# A minibinder against a Bacteroidota pyrophosphokinase

The surface this binder covers consists of one face of a helix, a short loop and the strand that follows, where charged side chains lie among a few hydrophobic ones. It belongs to 2-amino-4-hydroxy-6-hydroxymethyldihydropteridine pyrophosphokinase from Bacteroidota, and the 84-residue minibinder meets it with its second and third helices.

Target sequence: MLFRTVYIGVGSNLGERKAILEEGIALLERELVEIKSIKSLTESPIYETQAWGMPEGTPAFLNLVVAIETDLELEDLLKILLEVEKECGRKRSETEGYSDRTLDLDILLDGDTTLKTSDLEIPHPRLSERRFVLQPLADLDSGMVIPGSGMSVGEALEVCPKEPEVRLF

Starting binder: NEDEERYRELFRRALAFLRDFARRLLDDEANIAFAIEYYANQFDNLLRRLIREGITDERYIDGEIDYILRRAQDRVEDQHRRNQ

Here is the predicted structure of the unmutated complex.
Amino acid sequence: MLFRTVYIGVGSNLGERKAILEEGIALLERELVEIKSIKSLTESPIYETQAWGMPEGTPAFLNLVVAIETDLELEDLLKILLEVEKECGRKRSETEGYSDRTLDLDILLDGDTTLKTSDLEIPHPRLSERRFVLQPLADLDSGMVIPGSGMSVGEALEVCPKEPEVRLF
Amino acid sequence: NEDEERYRELFRRALAFLRDFARRLLDDEANIAFAIEYYANQFDNLLRRLIREGITDERYIDGEIDYILRRAQDRVEDQHRRNQ
């Protein structure tokens, strides 16, 4: 498969949120470099989103998007993402008790690809409704068109809901 | 300009350090070469961004270099542990 850019959403709202994001990104990069399936990894800024509509006391989310230039098939990339999530959750469970997951990694976009399987949907199904995804995506490539929507990332950001508030962390 | 040439020299030294570090810990020349090429691309991307955005703050640039090096060293050390 030829190298192309895949966009990955990265999020956490439990524990040392920023450190967890950085550890997750480092692990993902390490795995891809080890199998020689990456040419670049570019991080957006980190954003904080209030836990609007969530149970009382839910911590604010930290989110960013990474752009990864890879030649992996999406199914194989998904396996690596799940392994990284599991590894990060295992470490926190060992030190912080019963947290099952502290890191979320989601495949958001892969060019003009549309795909829906039992395990994966591309573009991510609520992408154009989520300011906390669209803002970091726009930082990386606001002119990119979201398949099936007819809108660029920048256009989707302009019309998507303003709540919950998304702030640069 | 002088700032650009200085940053290229800093990146060159960082890559030389990484190359020496990787060679002490890893035996597989293909893996070493791939890792060095990958992180050289990351430094190139950083340089292009610094030039495009006109960033000249030395502390910021040093921080970005250190971040890339830290990730690279962690990766090399992890691979070394796996090879034990």

All structures here are computer models, and the effects on binding are predicted from them rather than measured. Each trial makes substitutions in the template, the best design so far, and is compared with it.

## Around the target's Lys36 and along its helix

Q: What does Asn31Phe do in binder helix 2?

A: It is predicted to be neutral, and the template stays. Asparagine hydrogen-bonds to target Lys36, whereas phenylalanine rests against target Val33. A polar contact seems to be traded for a hydrophobic one of similar worth.

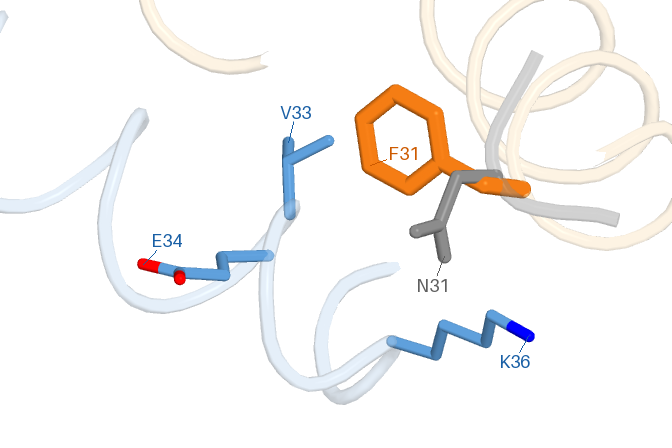
Asn31Phe, with the old side chain in gray, the new one in orange, and target Val33, Glu34 and Lys36 in blue. The close-ups each come from a single predicted structure, whose polar contacts are dashed; a bond that most other predictions lack is treated as absent in the text.

Q: How do Ala30Glu and Asn31Phe in helix 2 fare together with Asp78His in helix 3?

A: The combination ranks higher and becomes the template. Binder Glu30, like the alanine, only grazes target Lys36, and Phe31 again trades Lys36 for Val33. Binder position 78 stays against target Arg30, with a hydrogen bond replacing its salt bridge. Binder Arg82 loses both its potentially repulsive approach to Arg30 and its salt bridge to target Glu31. Asn31Phe was neutral alone, and no single substitution can be given the credit.

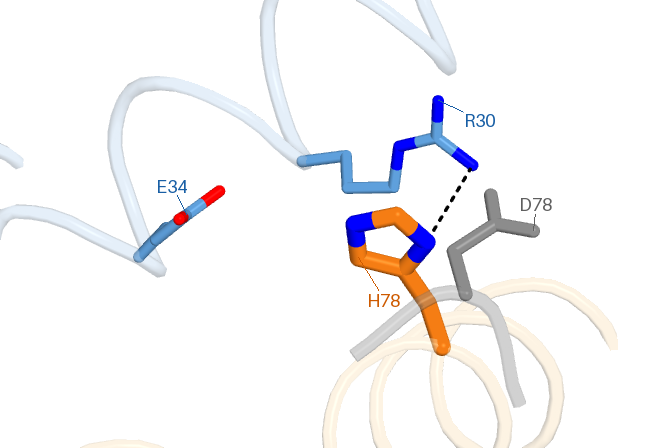
Asp78His, with target Arg30 and Glu34.

Q: What follows from Arg71Lys in helix 3?

A: Predicted affinity is far lower. Arginine forms salt bridges with target Glu29 on the helix and Glu43 on the strand, while the lysine variant cannot be placed reliably. Since the charge is unchanged, arginine's reach and broad guanidinium group probably matter for spanning the two carboxylates.

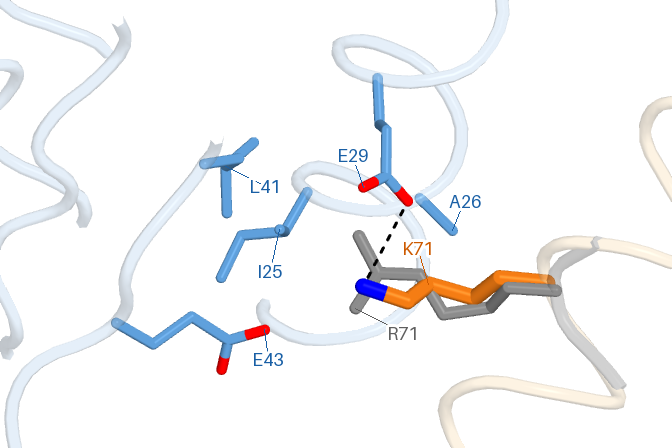
Arg71Lys, with target Ile25, Ala26, Glu29, Leu41 and Glu43.

Q: What is the effect of shortening a helix 2 acid with Glu30Asp?

A: The ranking is about the same, so glutamate stays. Either acid only brushes target Lys36, which suggests that its exact length matters little.

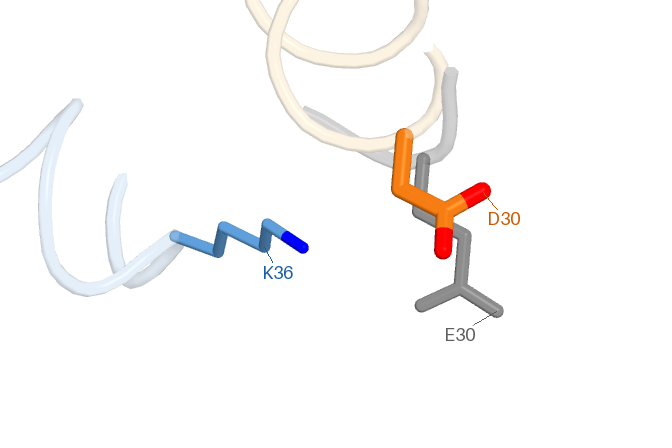
Glu30Asp, with target Lys36.

Q: And Glu30Leu at the same position?

A: The predicted effect is strongly negative. Glutamate's marginal contact with target Lys36 gives way to an uncertain model of the complex. An acid may suit the lysine's surroundings better than a bulky hydrophobic group, but alanine was also accommodated here, and so faint a contact does not explain so large a loss.

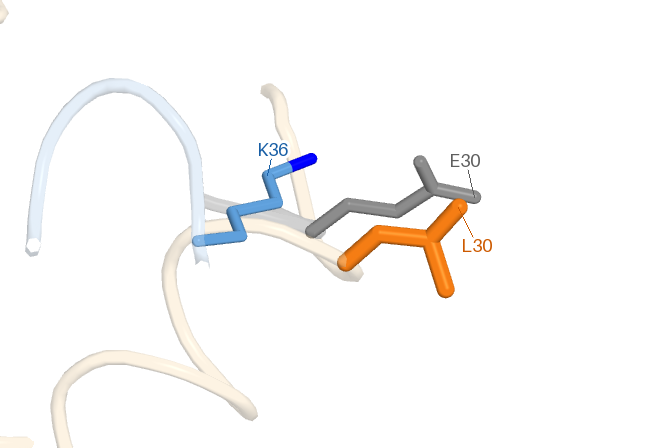
Glu30Leu, with target Lys36.

## Around the target's Val33 and the adjoining loop and strand

Q: What happens when Phe34Tyr adds a hydroxyl in helix 2?

A: The variant ranks lower. Both rings lie against target Val33 and Lys36, and tyrosine adds hydrogen bonds to the backbone of target Ser37 and Ile38. These may fail to repay the cost of taking the hydroxyl out of water.

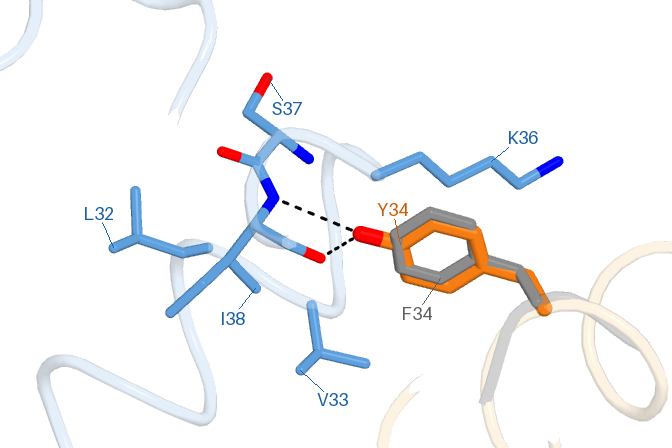
Phe34Tyr, with target Leu32, Val33, Lys36, Ser37 and Ile38.

Q: How does the binder respond to Phe34Gln, Gln42Thr and Arg75Glu together?

A: The set is predicted to be strongly deleterious, and no dependable pose emerges. In the template, Phe34 covers target Val33 and Lys36; Gln42, also in helix 2, touches target Ser40 and Leu41 and hydrogen-bonds to the latter's backbone; and Arg75 in helix 3 lies along target Arg30, Val33 and Glu34. Losing the ring, shortening the reach to the strand or putting an acid near Glu34 could each contribute.

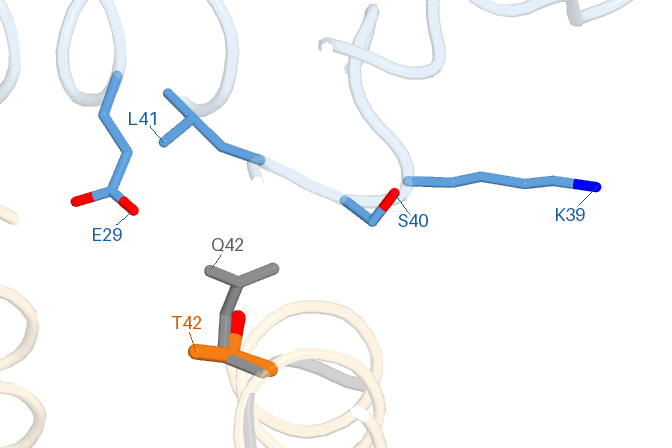
Gln42Thr, with the variant laid onto the earlier design's pose beside target Glu29, Lys39, Ser40 and Leu41.

Q: What comes of Ala35Leu in helix 2?

A: Predicted affinity is far higher, and this variant becomes the template. Alanine has no consistent target contact, and leucine only skims target Val33. Elsewhere, binder Tyr39 regains the hydrogen bond to target Glu29 seen in the starting design, and binder Arg71 settles against target Ala26. Leucine may fill space that helps position these neighbors, since its own contact seems too slight to explain the gain.

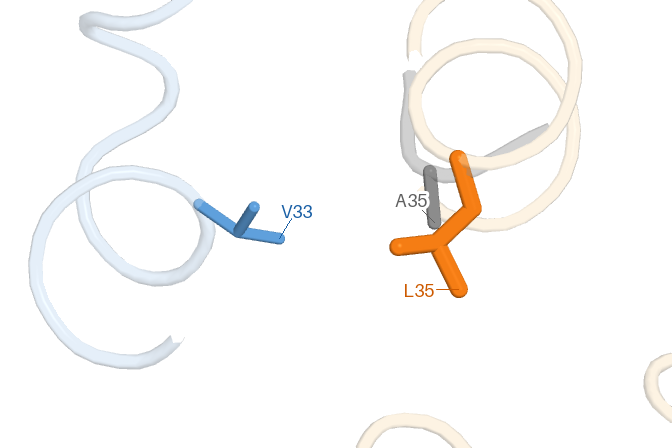
Ala35Leu, with target Val33.

Q: Where does Tyr38Arg, a turn further along helix 2, rank?

A: It ranks far lower. Tyrosine hydrogen-bonds to target Glu29 and nestles among Glu29, Val33, Ile38, Lys39 and Ser40, linking helix, loop and strand. With arginine, the binder's placement is unresolved. Although arginine could in principle pair with Glu29, it probably cannot replace the ring's broad packing.

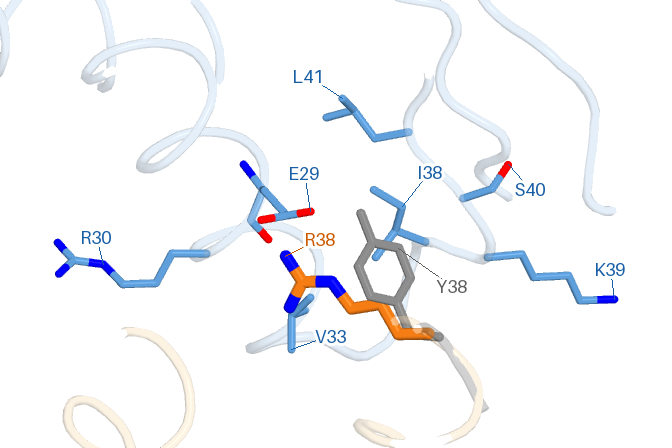
Tyr38Arg, with the variant laid onto the earlier design's pose beside target Glu29, Arg30, Val33, Ile38, Lys39, Ser40 and Leu41.

Q: What does the larger ring of Phe34Trp do?

A: Its predicted effect is strongly negative. Phenylalanine in this template contacts target Val33, Lys36 and Ile38, and tryptophan misses Ile38. Binder Phe31 also leaves Val33, and binder Glu30 loses the salt bridge it now makes with Lys36. The extra bulk appears to disturb the local fit.

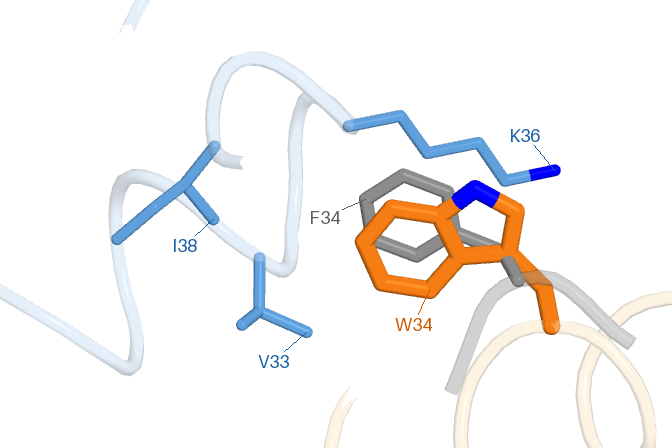
Phe34Trp, with target Val33, Lys36 and Ile38.

## The target's glutamates and the neighboring hydrophobic patch

Q: How does Arg71Asn in helix 3 compare with the template?

A: It ranks far lower. Asparagine scarcely reaches target Glu29, giving up arginine's salt bridges to Glu29 and Glu43 and its packing against Ala26. Binder Tyr39 and Tyr67 lose their hydrogen bonds to those glutamates, and binder Arg75 leaves target Val33. Taken with the lysine result, this suggests that arginine holds a wider polar network together.

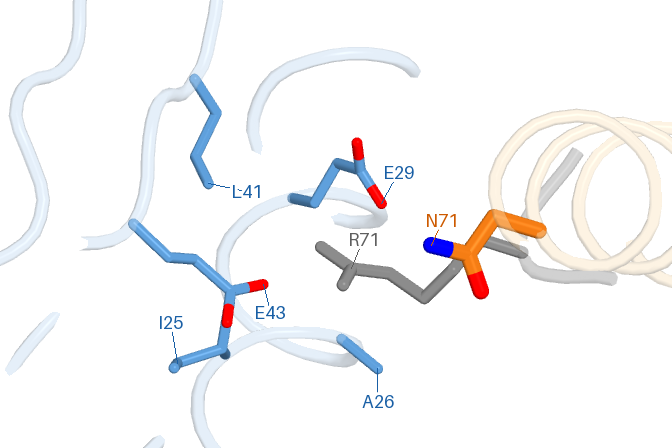
Arg71Asn, with target Ile25, Ala26, Glu29, Leu41 and Glu43.

Q: What if Phe34Glu puts an acid in helix 2?

A: Predicted affinity is far lower. The ring that covered target Val33, Lys36 and Ile38 is gone, and the resulting model is too uncertain to give contacts. Any attraction to Lys36 apparently cannot make up for the hydrophobic packing.

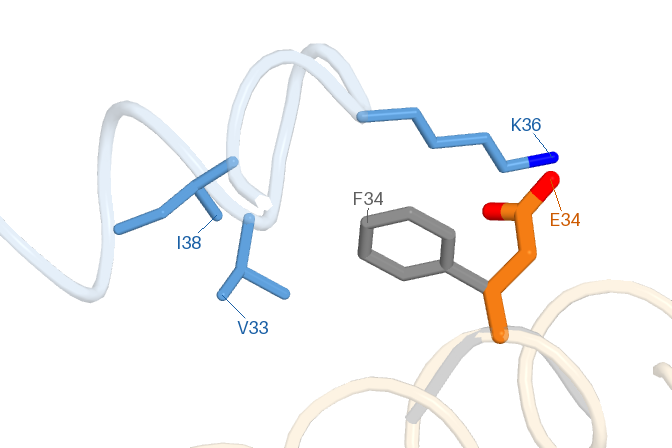
Phe34Glu, with the variant laid onto the earlier design's pose beside target Val33, Lys36 and Ile38.

Q: What is the outcome of Arg75Asn in helix 3?

A: It is predicted to be strongly beneficial and enters the template. Arginine lies against target Arg30 and Val33 and forms a salt bridge with target Glu34; asparagine keeps only the Arg30 contact. Binder Tyr39 gains packing against target Glu29, although binder Glu30 loses its bridge to target Lys36 and binder Arg81 approaches the like-charged Arg30. Removing a positive charge directly against Arg30 may outweigh these costs, but the contacts alone do not settle it.

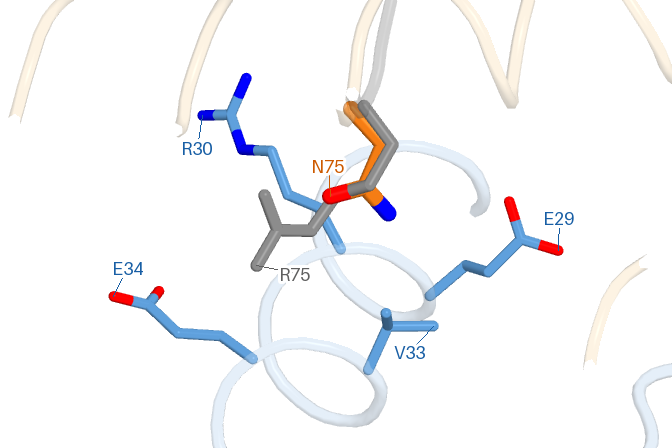
Arg75Asn, with target Glu29, Arg30, Val33 and Glu34.

Q: What changes when Asn75Gln lengthens that amide?

A: Predicted affinity is about the same, and asparagine stays. Glutamine keeps the contact with target Arg30 and adds Val33, while binder Glu30 recovers its salt bridge with target Lys36. Being uncharged may matter more here than making extra contacts.

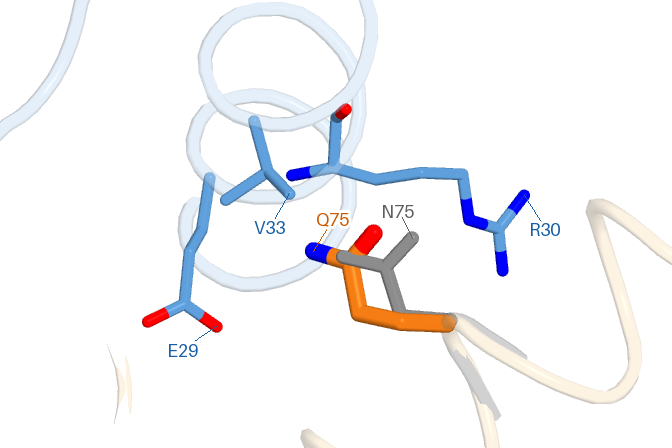
Asn75Gln, with target Glu29, Arg30 and Val33.

## Binder tyrosines in and around the interface

Q: How does Tyr39Trp in helix 2 fare?

A: The predicted effect is negative. Tryptophan still rests against target Glu29 but lacks tyrosine's hydrogen bond to it, and binder Asn75 loses contact with target Arg30. The phenolic hydroxyl seems better placed to meet this carboxylate.

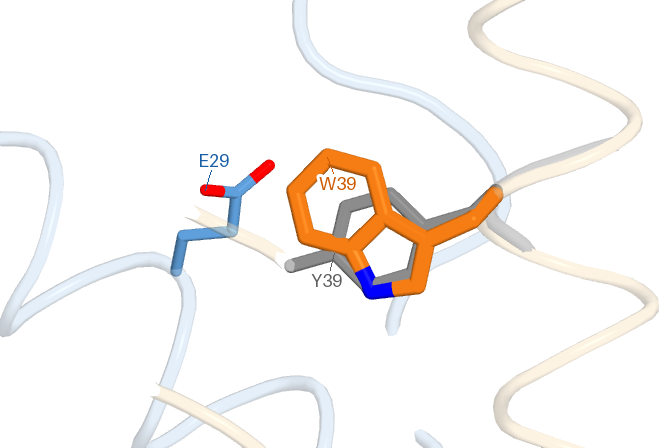
Tyr39Trp, with target Glu29.

Q: What does removing a hydroxyl with Tyr60Phe do in helix 3?

A: It is predicted to be neutral, leaving the template unchanged. Neither ring makes a lasting contact with the target, so the hydroxyl presumably has no interface role to lose.

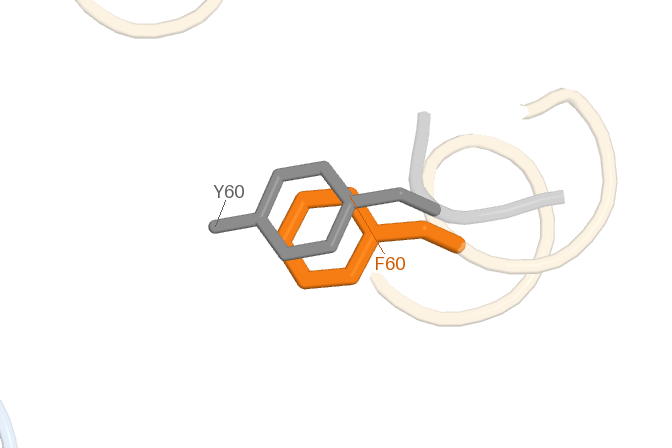
Tyr60Phe, with no target residue close enough to be drawn.

## The whole interface

The best design is the template formed by Arg75Asn, which also carries Ala30Glu, Asn31Phe, Ala35Leu and Asp78His. It ranks far higher than the start, and its interface is modelled with confidence.

Final binder: NEDEERYRELFRRALAFLRDFARRLLDDEEFIAFLIEYYANQFDNLLRRLIREGITDERYIDGEIDYILRRAQDNVEHQHRRNQ

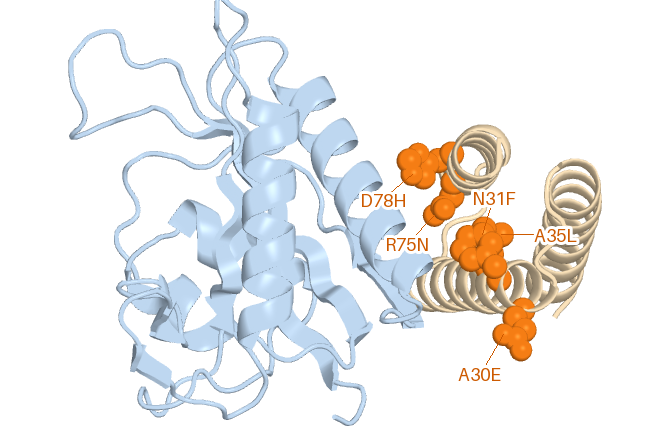
The final complex, with the target in pale blue, the binder in pale orange and side chains that differ from the start as orange spheres.

The predictions favor aromatic packing beside a polar network. On binder helix 2, they prefer phenylalanine at 34 against target Val33, Lys36 and Ile38, and tyrosines at 38 and 39 hydrogen-bonded to target Glu29. On helix 3, they prefer arginine at 71, bridging target Glu29 and Glu43. Binder Asn41 and Gln42 bond to the strand's backbone and binder Tyr67 to Glu43, though none of these is tested alone.

Around this core, the models favor leucine over alanine at binder position 35, an uncharged amide at 75 beside target Arg30, and either acid at binder position 30. Binder Phe31 and His78 are supported only as part of a combination. The choices to avoid, by these predictions, are a larger, hydroxylated or acidic side chain at binder position 34, arginine at 38 or 75, tryptophan at 39, lysine or asparagine at 71, and leucine at 30.